The nanobody studied here covers a patch of strands and loops, with some helix, on a Bacillus protein known as group-specific protein. The patch mixes aromatic and aliphatic side chains with charged ones.

Target sequence: MSPYSKITVSSGKTYMTPFDLQHLIEKMMSGNNGKICDEFIQIVTIDTETGEEKQVVLNPQQIVVMEEAKFKRTPHVPAVFKYENQ

Starting nanobody: QVQLQESGGGLVQAGGSLRLSCAASGSTFRIYIMGWYRQAPGKQRELLASILSSGITNYADSVKDRFTISRDNAKNTVYLQINSLKPEDTAVYYCNSGRVLPGDTLDEYWGQGTQVTVSS

Predicted starting complex, target first:
Amino acid sequence: MSPYSKITVSSGKTYMTPFDLQHLIEKMMSGNNGKICDEFIQIVTIDTETGEEKQVVLNPQQIVVMEEAKFKRTPHVPAVFKYENQ
Amino acid sequence: QVQLQESGGGLVQAGGSLRLSCAASGSTFRIYIMGWYRQAPGKQRELLASILSSGITNYADSVKDRFTISRDNAKNTVYLQINSLKPEDTAVYYCNSGRVLPGDTLDEYWGQGTQVTVSS
């Protein structure tokens, strides 16, 4: 299972989160008896351009899709990523 | 390049505890999300815990009451405290580092693993 999930909200905007899909779903329900939480929640997202963590306050009722994130993998050499030798 | 080296595994009786360590070298540890996984024979590798660069943690439900992840950015080390061990916790434990990059790319590194064996 991927340790990352993507959220698509009603505006079409997507967010990358560092939580697997099961834990993301649990966060969005927050003990609300198996139903999506109806209050704003704060969640960590990953800026996909920089890799930096950002805090987002999200209305769970505006979520359209929660899905497992899928990635291309880099080689094991960080310099290969930065200075691509392919 | 990031290199990860796990240590602290071994043989322990049920009910016991171990502290696993993962030393990182070769790159800026501080900006990576660190994680611990395990893989038992014949099973898929599973995420146990992760810790963000900010210190925020995430745990699999199966272990959240017994396992604790922590990181020491000054020492470039991540730890997994594993308590109340059960025979089903027997597995190879792997350290992982990850950073999301543009284009749906994951810059990911794995350690070689450390064996944990829990006897009944």
């Amino acid at each position: 299972m991927s340790p990352y999930s993507k959220i698509t909200v009603s505006s079409g905007k997507t967010y990358m989160t560092p939580f697997d899909l099961q834990h993301l779903i649990e966060k969005m329900m927050s003990g609300n008896n198996g139903k999506i939480c109806d209050e704003f929640i704060q969640i960590v997202t990953i800026d996909t351009e920089t890799g930096e963590e950002k805090q987002v306050v999200l209305n769970p009722q505006q979520i359209v899709v929660m899905e497992e994130a899928k990635f291309k993998r880099t080689p094991h050499v960080p310099a290969v990523f930065k200075y691509e030798n392919q | 390049q990031v290199q990860l080296q796990e240590s602290g595994g071994g043989l322990v009786q049920a009910g016991g505890s171990l502290r696993l360590s993962c030393a990182a070298s070769g790159s800026t540890f501080r900006i990576y999300i660190m994680g611990w996984y395990r893989q038992a024979p014949g099973k898929q590798r599973e995420l146990l815990a992760s810790i963000l660069s900010s210190g925020i943690t995430n745990y699999a439900d199966s272990v959240k009451d017994r396992f604790t992840i922590s990181r020491d950015n000054a020492k470039n080390t991540v730890y997994l405290q594993i308590n109340s061990l059960k025979p089903e916790d027997t597995a190879v434990y792997y350290c992982n580092s990850g950073r999301v990059l543009p284009g749906d790319t994951l810059d990911e590194y794995w350690g070689q693993g450390t064996q944990v064996t829990v006897s009944s």

Residues are numbered sequentially along each chain, not by an antibody scheme. All structures and binding effects here come from computation rather than measurement. Each mutant is compared with its parent, the best design up to that point, and every change is in the binder.

## Mutant 1

What does Pro102Ile+Leu106Arg do to CDR3?

Prediction: It greatly diminishes binding, and no reliable pose emerges. In the parent, Pro102 rests on target Glu49 and Leu106 on target Tyr4 and Phe71. A charge may suit that aromatic patch poorly, or the loop may need proline's rigidity. The starting design stays.

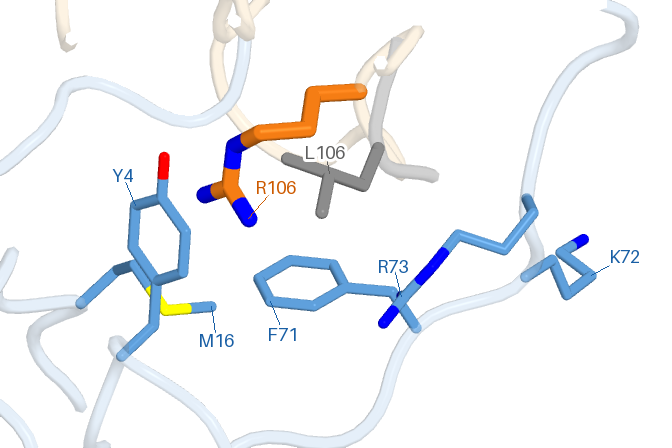
Leu106Arg is laid onto the parent's pose near target Tyr4, Phe71 and Lys72, with the old side chain gray, the new one orange and target residues blue. Only one of the repeated predictions is pictured each time, with dashes for its possible hydrogen bonds; only those that persist from model to model count as bonds in the text.

## Mutant 2

How does Val100Pro affect the same loop?

Prediction: The change is neutral and is not kept. Like valine, proline lies against target Tyr4, Ile46 and Phe71, though it trades Thr48 for Met16. Either compact nonpolar side chain seems to suit this hydrophobic site.

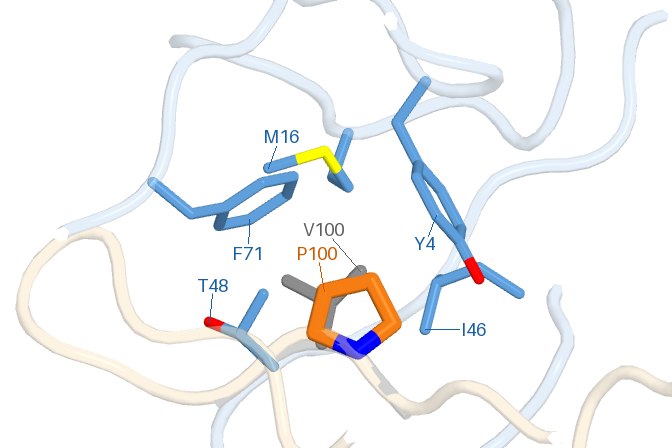
Val100Pro is shown in the new pose with target Tyr4, Met16, Ile46, Thr48 and Phe71.

## Mutant 3

What about Leu52Thr+Val100Pro+Gly103Arg, spanning CDR2 and CDR3?

Prediction: Affinity is higher, and this mutant becomes the parent. Thr52 gives up leucine's contact with target Val44 but keeps Pro18 and adds a hydrogen bond to Glu53. Pro100 sits as in mutant 2, while Arg103 only grazes target Lys72, losing glycine's backbone hydrogen bond. The pose shifts, bringing binder Ile56 onto target Phe19 and Val44. The threonine hydroxyl is a plausible contributor, but it is not tested alone.

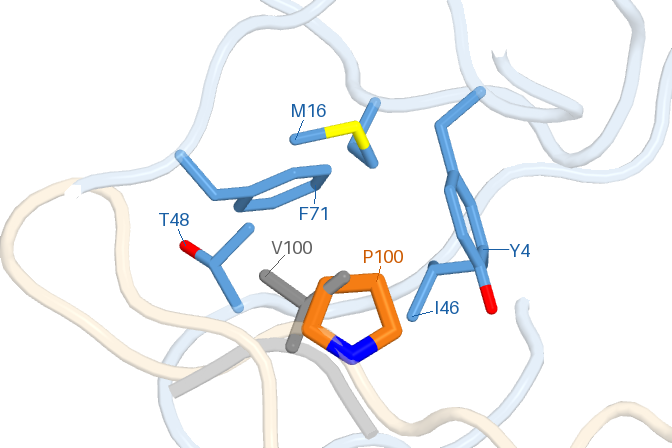
Val100Pro is shown among target Tyr4, Met16, Ile46, Thr48 and Phe71.

## Mutant 4

How does Tyr59His+Asp104Phe fare?

Prediction: The pair is strongly deleterious, leaving no trustworthy pose. The parent's Asp104 in CDR3 forms a salt bridge with target Lys6 and pairs backbones with Lys72, while Tyr59 in CDR2 hydrogen-bonds through its backbone to target His23. Phenylalanine cannot make a salt bridge, a likely cost, although His59 may contribute.

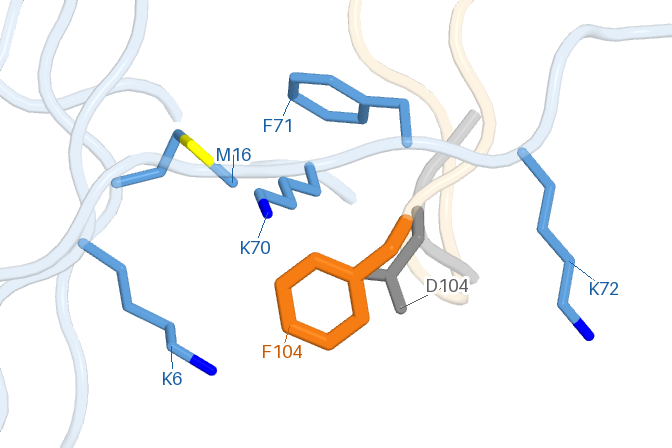
Asp104Phe is shown near target Lys6, Phe71 and Lys72.

## Mutant 5

What happens when Ser53Gly removes a CDR2 side chain?

Prediction: The change boosts binding and is carried forward. Gly53 keeps the backbone hydrogen bond to target Glu53 but loses the one from the serine hydroxyl, and binder Asp104 loses its packing against target Lys72. These contacts do not explain the gain; perhaps glycine lets the turn relax.

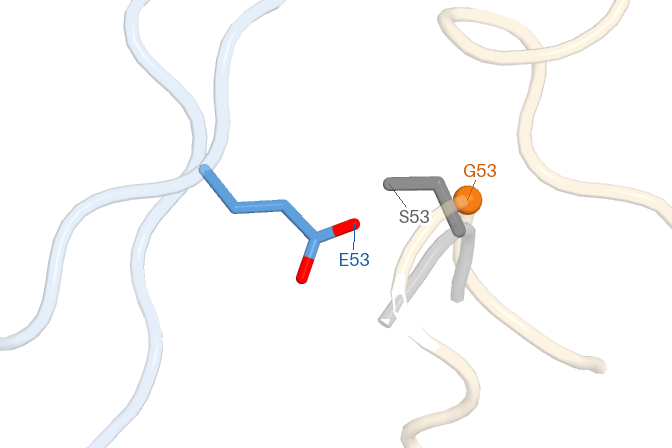
Ser53Gly is shown beside target Glu53.

## Mutant 6

What comes of the conservative pair Ile33Leu+Ile56Val?

Prediction: Affinity is lower, so the parent stays. In CDR1, Leu33 keeps target Tyr4 and exchanges Ile46 for Pro3 and Pro18. In CDR2, Val56 still meets target Phe19 and Val44, but the shorter side chain may cover them less well. The pose also shifts, blurring the cause.

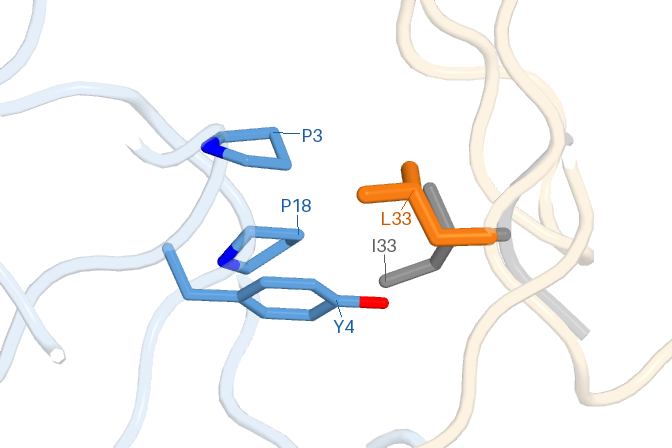
Ile33Leu is shown in the new pose with target Pro3, Tyr4 and Pro18.

## Mutant 7

What does Tyr59Glu do in CDR2?

Prediction: Affinity is essentially unchanged, and tyrosine stays. Tyr59 by now only brushes target His23, whereas Glu59 reaches it with a backbone hydrogen bond. That bond needs no particular side chain, which may be why such different residues perform alike.

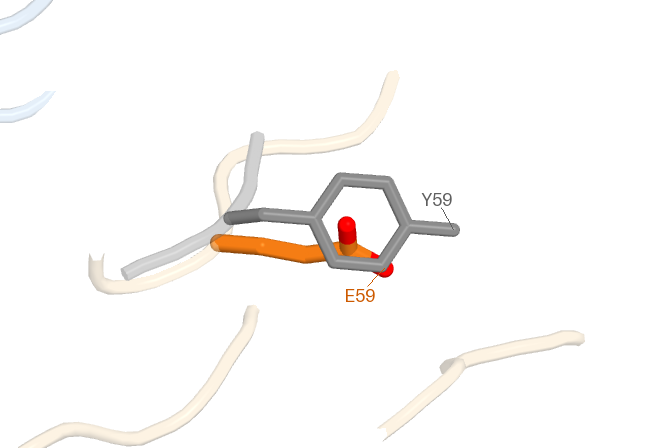
Tyr59Glu is shown with no target residue close enough to be drawn.

## Mutant 8

How does the interface respond to Asn58His+Pro100Asn?

Prediction: Binding is greatly diminished, and the pose is uncertain. The parent's Asn58 in CDR2 lies on target Phe19 and hydrogen-bonds to Asp20 and His23, an arrangement histidine may not reproduce. Asn100 would put a polar amide where proline meets target Tyr4, Met16 and Phe71. Either change could be responsible.

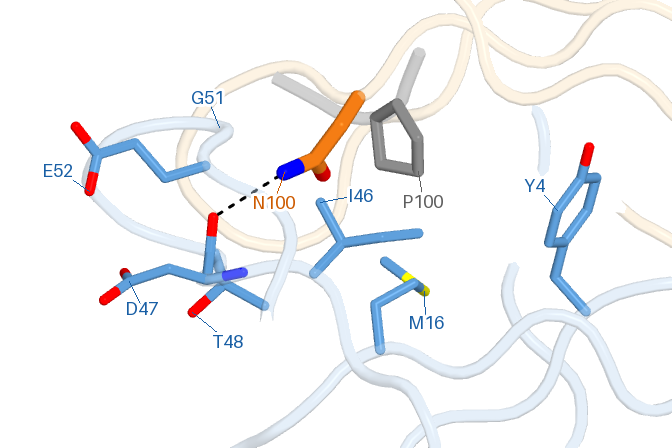
Pro100Asn is shown near target Tyr4, Met16, Ile46 and Thr48.

## Mutant 9

What does Ile33Leu do by itself?

Prediction: It is neutral and is not adopted here. Leucine keeps target Tyr4 and swaps Ile46 for Pro3, while the backbone of binder Gly98 gains a hydrogen bond to Tyr4. This suggests that mutant 6 suffers from Val56, alone or in combination.

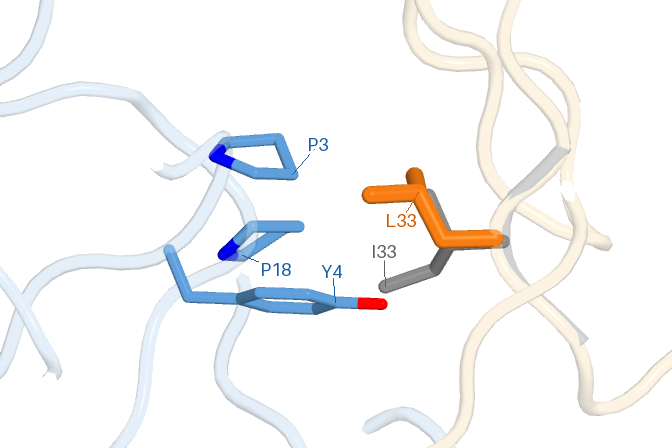
Ile33Leu is shown in the new pose beside target Pro3, Tyr4 and Pro18.

## Mutant 10

What follows from Arg103Lys+Thr105Val+Leu106Val in CDR3?

Prediction: Affinity is far lower, with no dependable pose. The parent's Arg103 and Thr105 make only glancing contact, but Leu106 lies against target Tyr4 and Phe71. Valine may be too short to reach those rings, though the changes cannot be separated.

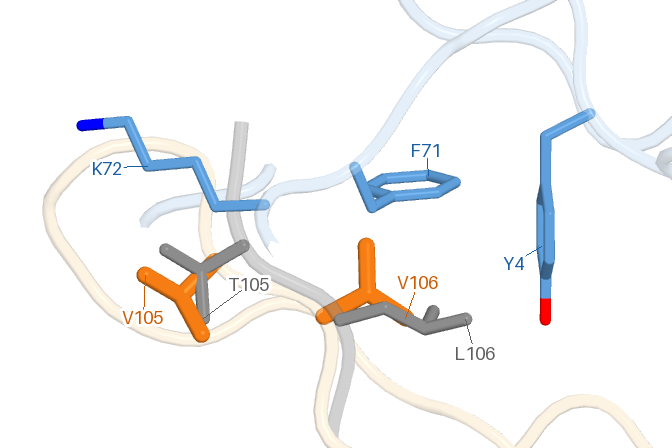
Leu106Val and Thr105Val are laid onto the parent's pose near target Tyr4, Phe71 and Lys72.

## Mutant 11

Where does Ile31Val+Gly98Asn+Arg99Lys lead?

Prediction: The combination is strongly deleterious. All three parent residues, in CDR1 and CDR3, only skim the target, and Val31 still does. Asn98 now packs against and hydrogen-bonds to target Tyr4, and Lys99 meets target Gly51, but binder Pro100 loses target Met16. The new contacts may come at the price of displacing CDR3.

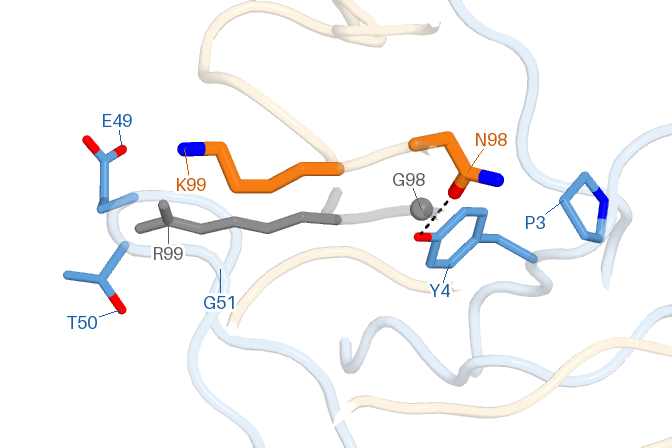
Arg99Lys and Gly98Asn are shown near target Tyr4, Glu49, Thr50 and Gly51.

## Mutant 12

What is the effect of Asn58Asp+Gly98Asp+Arg99Gly?

Prediction: Binding is sharply diminished, and the complex cannot be modelled with confidence. Asp58 would place a negative charge beside target Asp20, the hydrogen-bond partner of Asn58. The other changes add an acid by target Tyr4 and remove a base near Glu49. Charge repulsion is a reasonable guess.

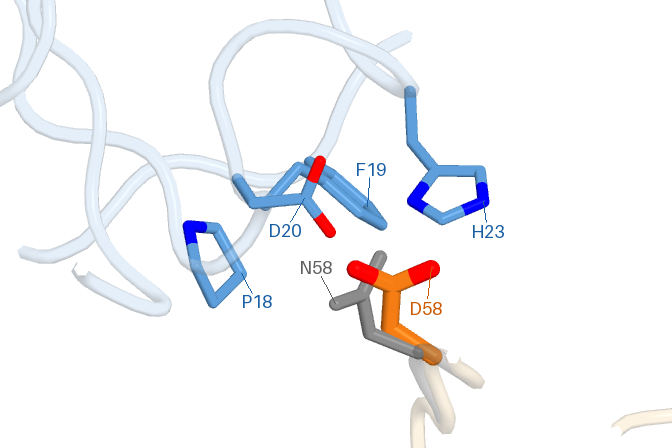
Asn58Asp is laid onto the parent's pose by target Phe19, Asp20 and His23.

## Mutant 13

How does CDR3 take Pro102Ser?

Prediction: Affinity is much lower. Proline rests on target Thr48 and Glu49, whereas serine hardly reaches Met16, Thr48 and Phe71. Binder Asp104 also loses its salt bridge to target Lys6, suggesting that the proline ring both supplies contact and holds the loop in shape.

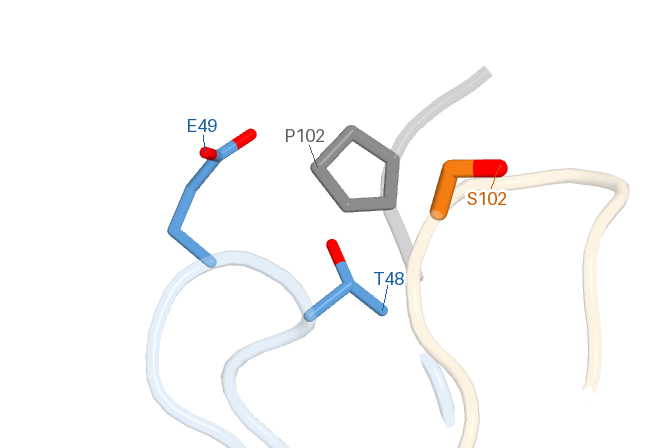
Pro102Ser is shown beside target Thr48 and Glu49.

## Mutant 14

What does the reversion Arg103Gly do?

Prediction: It is neutral, and arginine stays. Both residues merely graze target Lys72, so this side chain appears dispensable. The predicted gain in mutant 3 therefore probably comes from Thr52, perhaps together with Pro100.

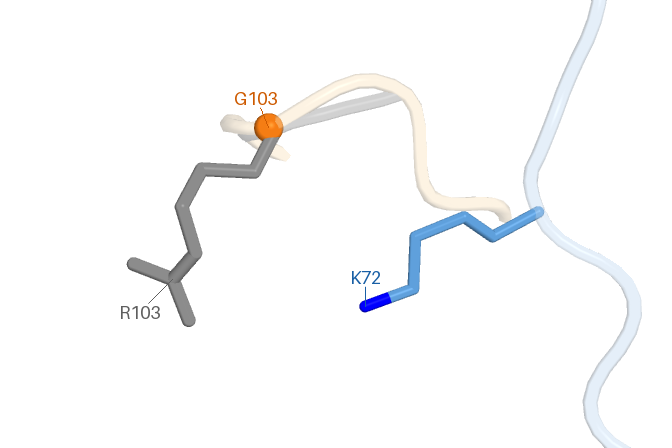
Arg103Gly is shown near target Lys72.

## Mutant 15

How does Asn58Lys+Pro102Gly+Thr105Ser compare?

Prediction: It is strongly deleterious and yields no credible pose. Lysine may be too long to copy the hydrogen bonds of Asn58 to target Asp20 and His23. Glycine removes the ring that meets target Thr48 and Glu49, which could be enough given mutant 13. Thr105 has little contact to lose.

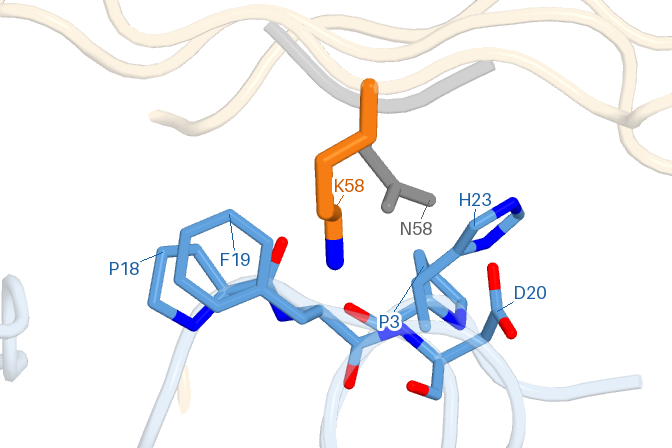
Asn58Lys is laid onto the parent's pose near target Phe19, Asp20 and His23.

## Mutant 16

What does Gly98Asp do alone?

Prediction: It diminishes binding. Where glycine hardly meets target Tyr4, aspartate packs against it and forms a hydrogen bond, but binder Leu106 loses its own contact with that ring. As with Asn98, a side chain this large may unsettle its CDR3 neighbors.

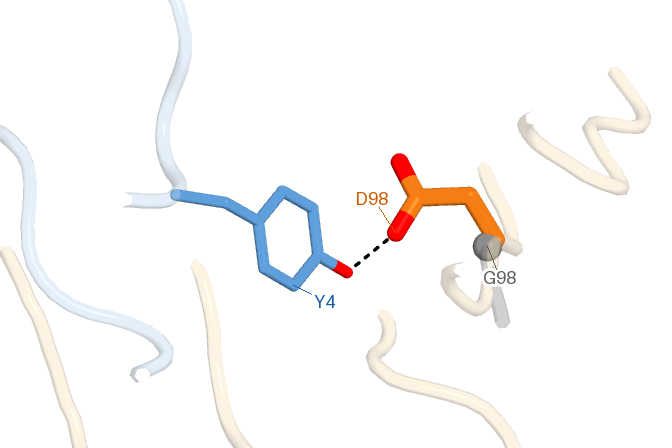
Gly98Asp is shown in the new pose beside target Tyr4.

## Mutant 17

What results from Ile33Leu+Gly98Ser?

Prediction: The pair is beneficial and becomes the parent. Leu33 again trades target Ile46 for Pro3 while keeping Tyr4, and Ser98 hydrogen-bonds to Tyr4 through both backbone and side chain. Binder Asn58 gains packing with target His23, and Pro100 with Thr48. Since Leu33 alone is neutral, serine probably makes the difference, at least alongside leucine. It may be small enough to bond without crowding.

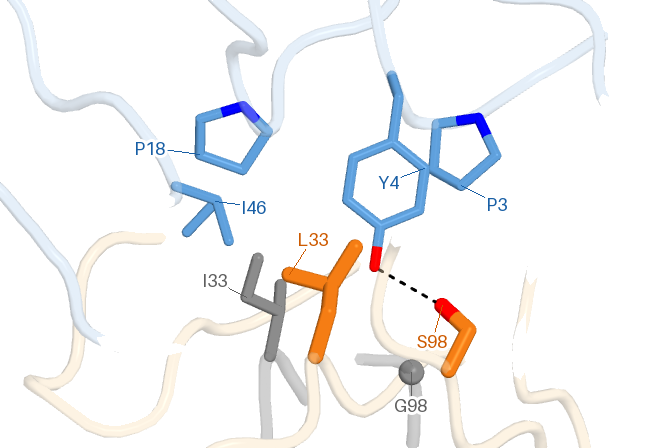
Ile33Leu and Gly98Ser are shown with target Pro3, Tyr4, Pro18 and Ile46.

## Mutant 18

What does Arg103Lys+Thr105Met bring?

Prediction: Affinity is about the same, and the parent stays. Lys103 grazes target Lys72 as arginine does, while Met105 packs against it more closely than threonine. Binder Arg99 gains hydrogen bonds to the backbone of target Glu49 and Thr50, without evident benefit. Tolerance here points toward Leu106Val as the likelier problem in mutant 10.

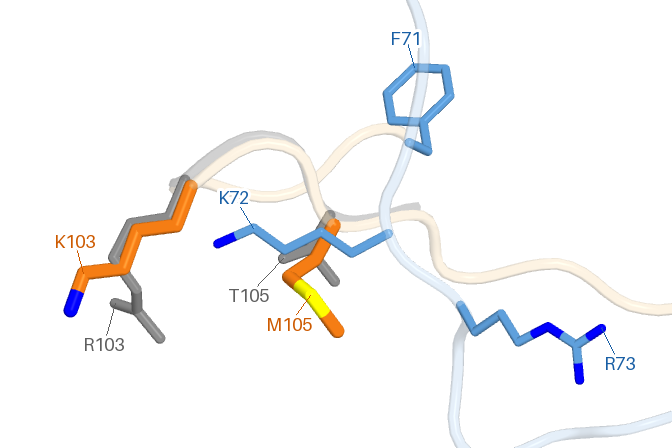
Thr105Met and Arg103Lys are shown near target Phe71, Lys72 and Arg73.

## The resulting design

The best design is mutant 17, carrying Ile33Leu+Leu52Thr+Ser53Gly+Gly98Ser+Val100Pro+Gly103Arg relative to the start. Its predicted affinity is far higher than the starting nanobody's, and its interface is modelled with confidence.

Final nanobody: QVQLQESGGGLVQAGGSLRLSCAASGSTFRIYLMGWYRQAPGKQRELLASITGSGITNYADSVKDRFTISRDNAKNTVYLQINSLKPEDTAVYYCNSSRPLPRDTLDEYWGQGTQVTVSS

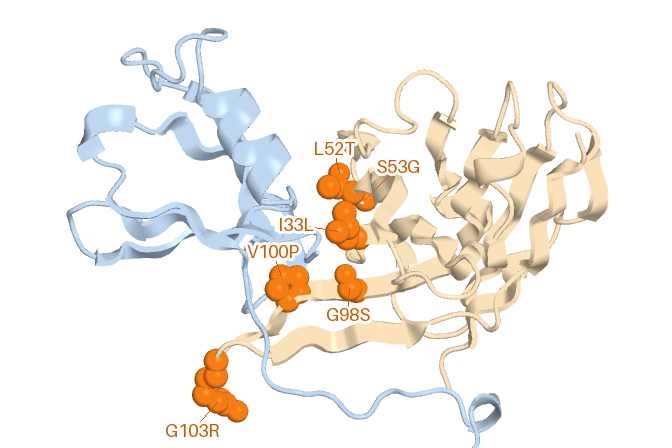
The final complex is shown with the target pale blue, the binder pale orange and the side chains that differ from the start as orange spheres.

## What this target wants

The predictions favor nonpolar cover around target Tyr4 and Phe71: leucine or isoleucine at binder position 33, proline or valine at 100, and leucine at 106. Serine at 98, paired with Leu33, adds hydrogen bonding to Tyr4. Pro102 appears to brace CDR3 so that Asp104 can reach target Lys6.

In CDR2, they favor Thr52 and Gly53 hydrogen-bonding to target Glu53, Ile56 over target Phe19 and Val44, and Asn58 beside target Asp20 and His23. Binder positions 59, 103 and 105 look more permissive.

They argue against losing Pro102 or placing aspartate at 98. Replacing Asn58, Asp104 or Leu106, or making position 100 polar, also looks risky, though those changes are seen only in combinations. An extra hydrogen bond seems to be of little use when it costs neighboring contacts.